The target is a viral A-type inclusion protein from a Saprospiraceae bacterium, or possibly one domain of it: MRITLFLLISFFCSCNEKQKAAEPAQNPLYEEVMAIHDQVMPEMTTIHNLKKDLKALEKPETKDIILAQVKGLNDADEAMMTWMAAFKVPEDKTQEEAYLLLEKEKIKQVSDLMYASMESAKKMIDSLQIQNK

The starting binder is an antibody Fv: VH: DVQLQESGPSLVKPSQTLSLTCSVTGDSFYLAFWSWIRKFPGNRLEYMGYVGYKGETLYNPSLKSRISITRDTSKNQYYLDLNSVTTEDTATYYCANYPLDYWGQGTLVTVSA VL: DIVLTQSPATLSVTPGNSVSLSCRASQSILDDLHWYQQKSHESPRLLIKAASERLSGIPSRFSGSGSGTDFTLSINSVETEDFGMYFCQQGFDLIRTFGGGTKLEIK

Co-folded model of the target and the binder:
């Protein structure tokens, strides 16, 4: 874990320790799944900031297209939260690999959805800001 | 299918630290973000903050110098510490997940001399 | 801070009739408005997210509408189990805020 996480010390993407923070991956496939998740999670802040930018550009004539972009961003956020809430590695080790292969594919799809929604919103914001100048 | 249960003292004296525990069962604790919310007398709800899976936190600015939210994944628990309480901190305290779709039952904490 | 104002504070209704509860935001929150029900001695229960998206298991007599600053929760043909408090909550800011609530009570 954790411990000296964001403060000062260079360390990993978290943790306590020697290996900490919970229980550990003991499977390289688990590490692959978590690497995808961990790479994308900081973009939740990006989604929040994009929604703020869309709100600042809201006018009666752009309301519907802005709400469509916001829906895309919110759907992506919800997909990540749903994946996180459902992710539970089986205790039966004979099923662990098959589970992790499926979850790797799911987290890839969540990642793609998040990046696509952010790209779409950024293009809309750039377009609207140009029109306002 | 997640269950959350608050525990801790029901009475705290002014100037002390209010400390609560939330125990989580039923779903994966590790990746979720976990929140504290309180409900004052008169039905006003206040979002206090969250702790994320890497220990990252977000606190309501009204509480930032007094609040600490921490977690212990090995116990499936997370904690609220609120320092320097006054009678204005009397409330029912709830734990919940971050999107606030699963809530604990709530625990009333009275701050009184 | 984003202030949510709910009206009316109390709504008395005979079961079978329909009602609408209002939530007004002090600034646009796009569609990031959520509705909760809280019955006596229970914790809040999420009914509607994102202004109009009913959660699984919530009866179809509940519906939500609105965007921007004005939002409505409608309950078509109120049943006796529906009495209690209703809160709106904005999810636009990372720090959530809640409305003051509407008490739905039997006439």

The site is mostly helical. The heavy chain covers a hydrophobic patch around target residues M34, M84 and F87, beside D38, while the light chain faces K51, K52, K55, L67 and V70.

Binder residues carry H: or L: for the heavy or light chain, target residues have no prefix, and numbering is sequential along each chain. Every structure and binding effect here is computed rather than measured. Each variant builds on the incumbent, the best design so far.

## Arginine and threonine

What do H:K54R and L:S28T do? Predicted binding is far weaker. Arginine keeps the salt bridge to D38, but threonine loses the serine's hydrogen bonds to K55 and E58. The antibody also docks differently, making blame hard to assign.

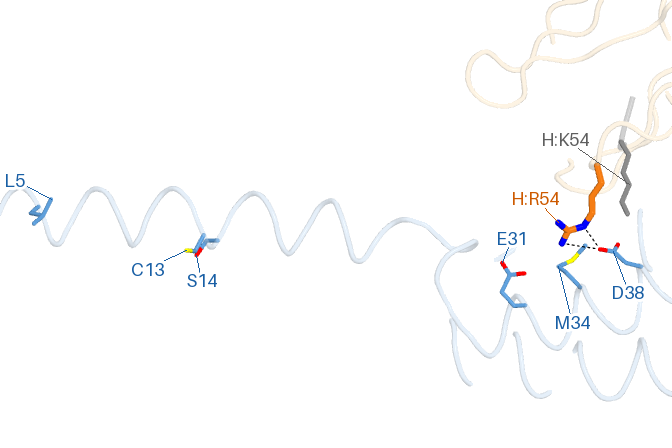
H:K54R near M34 and D38, with the old side chain gray, the new one orange and target residues blue. Each close-up shows one of several predicted models, with close polar atoms joined by dashes; the description keeps to bonds found in a majority of the models.

## Position 30 in both chains

How does H:Y30I fare with L:L30E? The pair is predicted to be severely damaging, and no reliable pose emerges. Originally H:Y30 touches A22, and L:L30 rests against K55, L67 and V70. A charge may be unwelcome on that largely nonpolar surface.

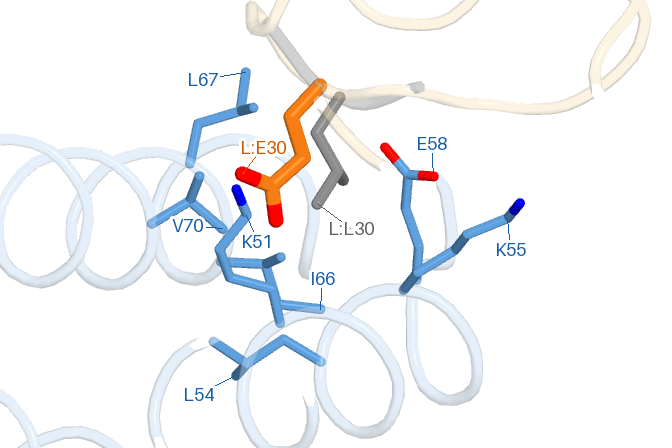
L:L30E overlaid on the earlier pose, near K55, L67 and V70.

## Two valines

What if two leucines shrink, through L:L30V and L:L94V? This variant comes out far behind in the prediction. L:V94 still meets H48, but in the shifted pose L:V30 trades K55, L67 and V70 for K71. Valine may be too short to fill the leucine's place.

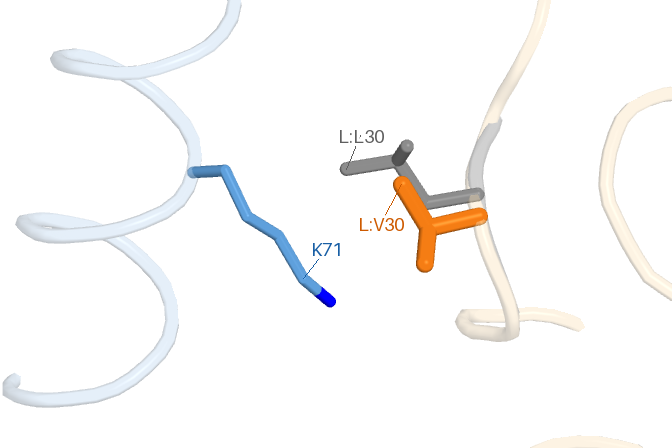
L:L30V beside K71, with the old binder overlaid on the new pose.

## Smaller heavy-chain residues

What happens with H:L31V and H:Y53H? They underperform in silico. Valine loses the leucine's contacts with W83 and M84. Histidine only grazes D38, whereas tyrosine hydrogen-bonds to it and lies against H37, M41 and M84. Thinner hydrophobic coverage is a plausible cause.

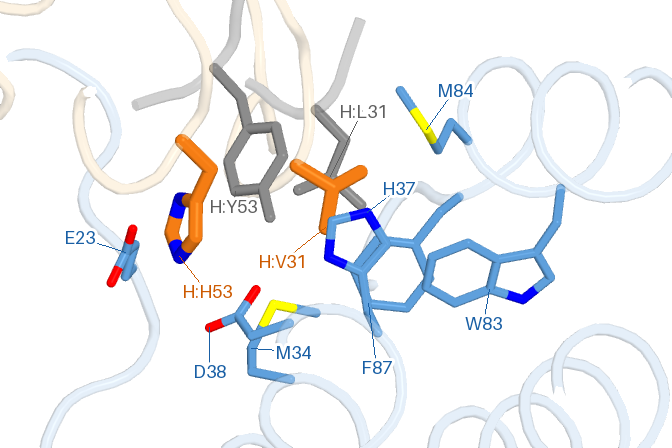
H:L31V and H:Y53H near M34, D38, W83, M84 and F87.

## Lysine and valine

How about H:Y30K with L:L94V? The combination is computed to be unfavorable. Lysine exchanges the tyrosine's A22 contact for a hydrogen bond to the F87 backbone, and valine stays on H48. The pose differs, and these contacts alone don't explain the decline.

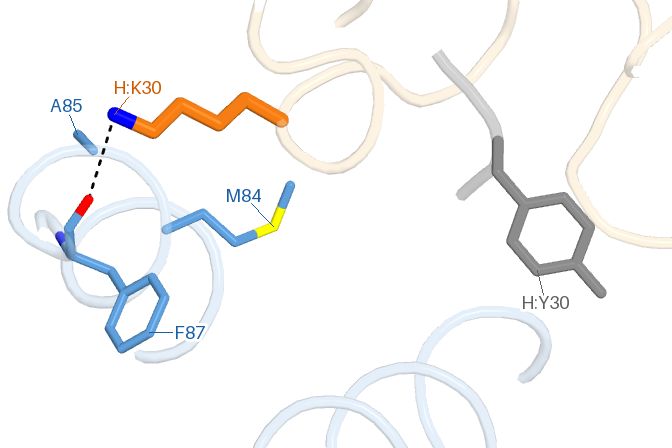
H:Y30K near M84, A85 and F87, with the old binder overlaid on the new pose.

## Isoleucine and tryptophan

Where do H:S28I and H:K54W lead? To much weaker predicted binding. Isoleucine lacks the serine's hydroxyl and loses the hydrogen bond to the F87 backbone. Tryptophan hydrogen-bonds to D38, but a neutral ring cannot replace a salt bridge. Either loss could matter.

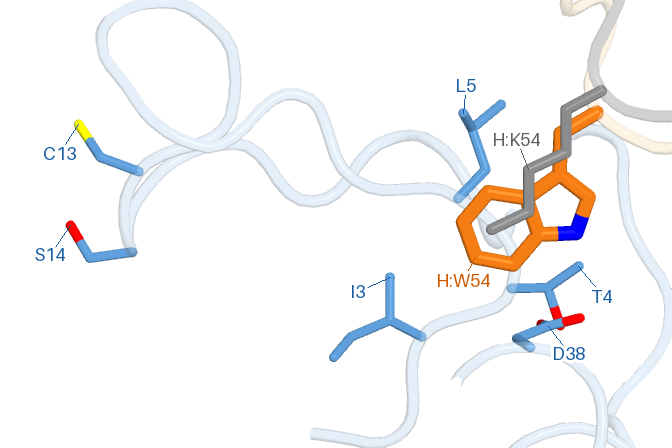
H:K54W near D38, C13 and S14.

## Polar residues in CDR-L3

Do L:F92E and L:L94Q suit the target's lysines? They are predicted to be highly damaging. Glutamate forms salt bridges with K51 and K55, replacing a ring that lies across K51, K52 and K55. Glutamine only brushes H48, the leucine's partner. Lysines have long hydrocarbon stems, and covering them may matter more here than pairing their charges.

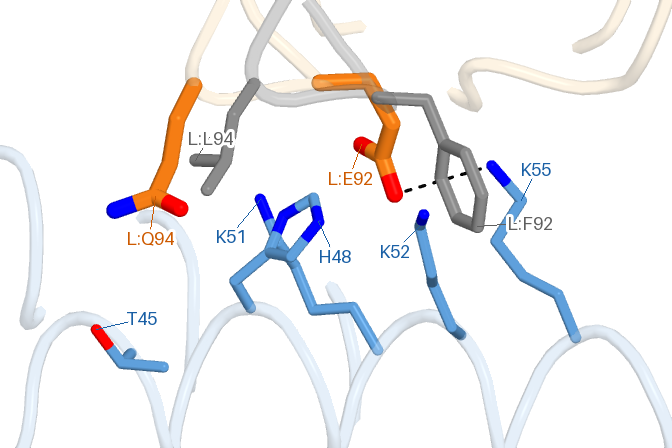
L:F92E and L:L94Q near H48, K51, K52 and K55.

## Methionine and tyrosine

What comes of H:L31M plus L:Q27Y? The variant falls behind in the prediction. Methionine keeps the leucine's partners and adds H37, while tyrosine leans on K55 without the glutamine's hydrogen bond. H:S28 also loses its bond to F87, so polar losses may outweigh the added packing.

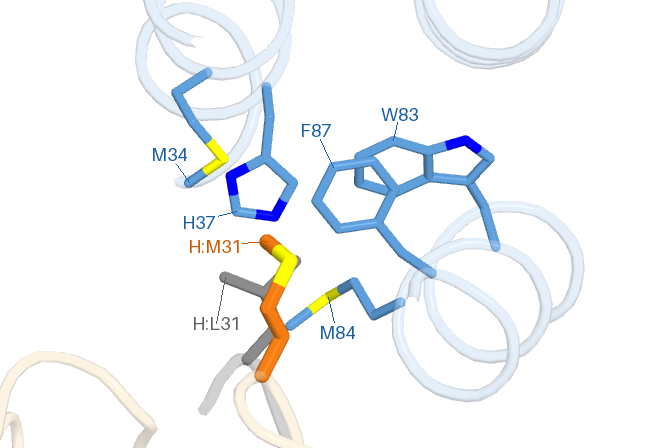
H:L31M among M34, H37, W83, M84 and F87.

## A loop and the framework

How do H:Y30W and L:K49R compare with the incumbent? They underperform it in silico. Tryptophan leaves A22 and scarcely reaches the target's Y30 and F87. Arginine moves the framework salt bridge from E78 to D75, and the shifted pose puts H:D101 near E78, where like charges may repel.

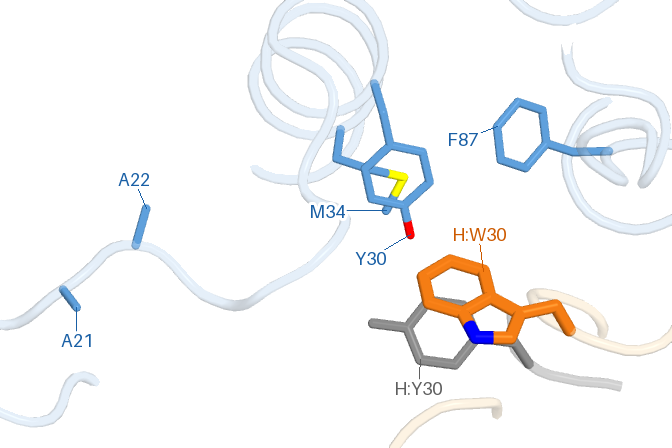
H:Y30W near target residues A22, Y30 and F87.

## Branched side chains

What is the effect of L:L30I with L:F92T? It is computed to be strongly unfavorable. Isoleucine retains the leucine's contacts, while threonine replaces the ring's packing with hydrogen bonds to H48 and K55. This again suggests that the ring matters, although neither mutation is tested alone.

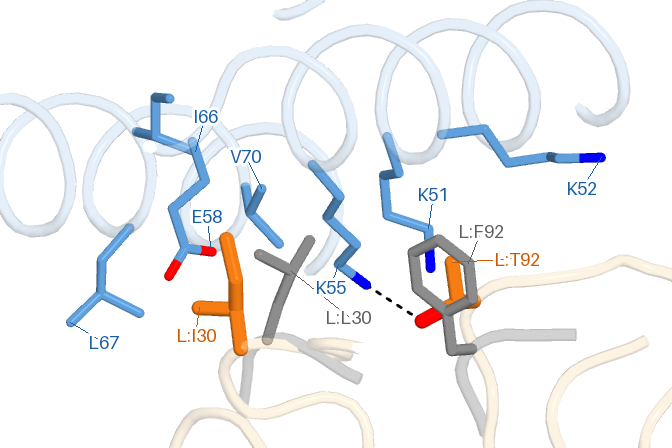
L:L30I and L:F92T near K51, K52, K55, L67 and V70.

## Either side of L:F92

What do L:G91S and L:D93E bring? Predicted binding is stronger, and this variant becomes the incumbent. Serine, like glycine, hardly touches K51. The aspartate only grazes H48, but the longer glutamate forms a salt bridge with K52. That may explain the gain, which comes despite H:S28 losing its bond to F87.

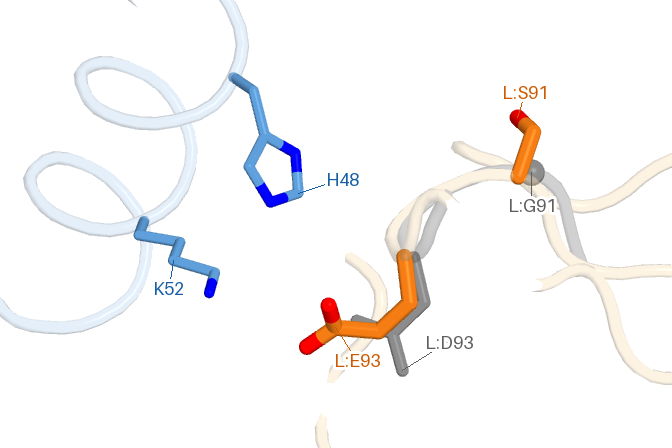
L:D93E and L:G91S with H48 and K52.

## Asparagine and phenylalanine

How does the new incumbent respond to H:L58N and L:L30F? The pair is predicted to be advantageous and is carried forward. Neither H:L58 nor H:N58 makes steady target contact. In the incumbent, L:L30 touches K55 and V70; phenylalanine adds L54, I66 and L67, plausibly filling the surface better. The H:S28 bond to F87 returns, and L:D31 gains a salt bridge with K71.

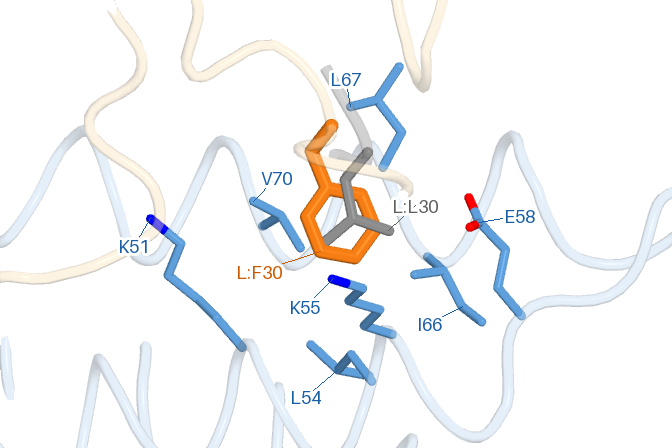
L:L30F among L54, K55, I66, L67 and V70.

## Proline and lysine

What about H:L31P with L:F30K? The variant underperforms badly in silico, leaving no trustworthy pose to inspect. It probably disrupts both hydrophobic patches, removing the leucine from M34, W83, M84 and F87 and putting a charge where the ring meets L67 and V70.

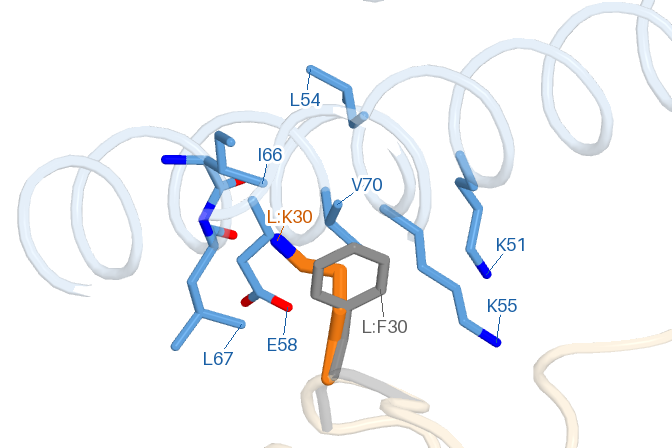
L:F30K overlaid on the earlier pose, near K55, I66, L67 and V70.

## Position 31 in both chains

How do H:L31Y and L:D31E perform? They are predicted to be tolerated, about level with the incumbent, which stays. Tyrosine loses W83 but keeps the leucine's other partners and hydrogen-bonds to the target's Y30. Glutamate stays on L67 while the K71 salt bridge passes to L:E53. These trades may cancel.

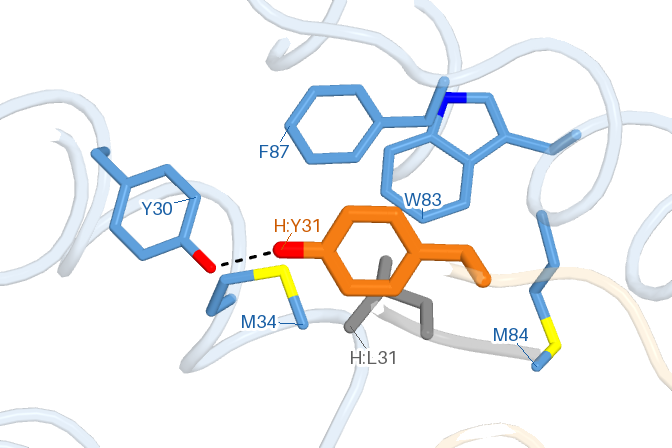
H:L31Y near target residues Y30, M34, W83, M84 and F87.

## Isoleucine and glutamate

What follows from H:G26I and L:D32E? Predicted binding is essentially unchanged, so neither is kept. H:I26, like the glycine, has no lasting target contact. Glutamate preserves the aspartate's salt bridge to K51 and hydrogen bond to N74, suggesting that either acid fits.

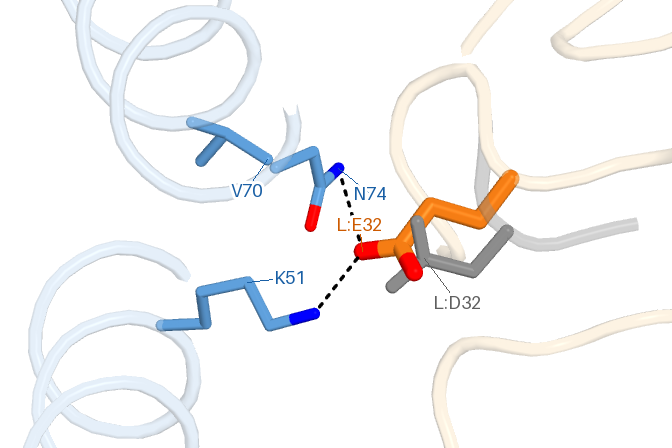
L:D32E with K51, V70 and N74.

## Phenylalanine in, phenylalanine out

What results from L:S28F and L:F92L? They come out far behind in the prediction, with no dependable pose. The mutations remove the hydroxyl that bonds to E58 and the ring spanning K51, K52 and K55. Either could be responsible.

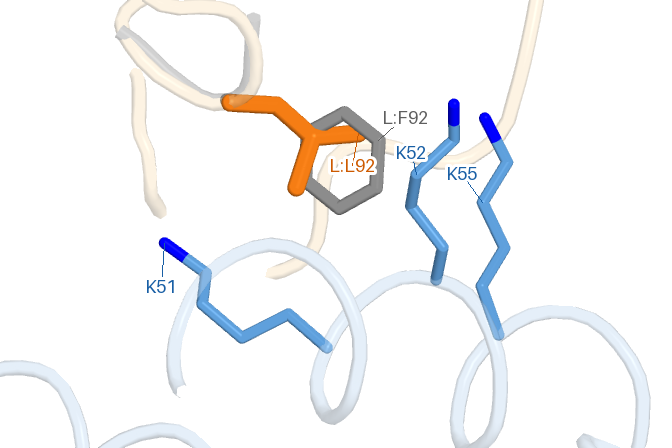
L:F92L overlaid on the earlier pose, beside K51, K52 and K55.

## A charge reversal and a longer acid

How does L:D31E fare when paired with H:E56K? This variant outperforms the incumbent in silico and replaces it. Glutamate keeps the aspartate's L67 contact and K71 salt bridge, and neither H:E56 nor H:K56 steadily touches the target. Elsewhere, H:Y53 gains packing against D38 and L:F30 loses L54. The contacts offer no clear explanation.

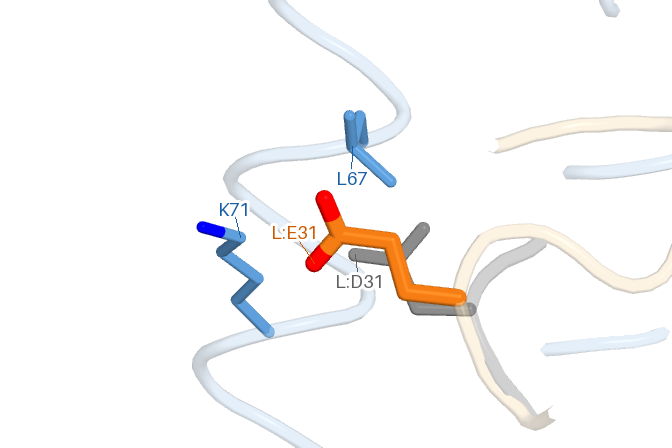
L:D31E beside L67 and K71.

## What this target wants

That variant is the best overall, with far stronger predicted binding than the start. It carries H:E56K, H:L58N, L:L30F, L:D31E, L:G91S and L:D93E: VH: DVQLQESGPSLVKPSQTLSLTCSVTGDSFYLAFWSWIRKFPGNRLEYMGYVGYKGKTNYNPSLKSRISITRDTSKNQYYLDLNSVTTEDTATYYCANYPLDYWGQGTLVTVSA VL: DIVLTQSPATLSVTPGNSVSLSCRASQSIFEDLHWYQQKSHESPRLLIKAASERLSGIPSRFSGSGSGTDFTLSINSVETEDFGMYFCQQSFELIRTFGGGTKLEIK

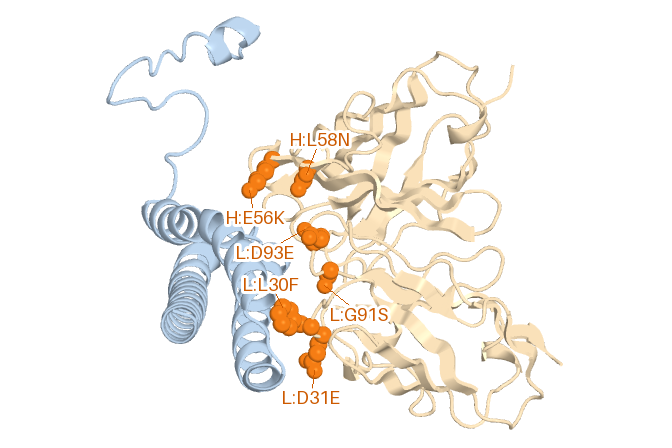
The final complex, with the target pale blue, the binder pale orange and mutated side chains as orange spheres.

On the heavy chain, the predictions favor substantial hydrophobic side chains: H:L31 and H:F33 over the patch around M84, and H:Y53 against M34 and H37. Beside them, H:Y53 and the positive H:K54 engage D38, while the small, polar H:S28 bonds to the target's backbone.

On the light chain, they favor aromatic rings at L:F30, against I66, L67 and V70, and at L:F92, across the lysines. Acids surround these rings, pairing L:E31 with K71, L:D32 with K51 and L:E93 with K52. L:Q27 and L:S28 supply hydrogen bonds, L:K49 pairs with E78, and L:L94 covers H48.

The predictions disfavor variants that shrink H:L31, put a small or charged residue at light-chain position 30, replace L:F92, or enlarge H:S28 or L:S28. Because every mutation comes in a pair, these single-position preferences remain inferences.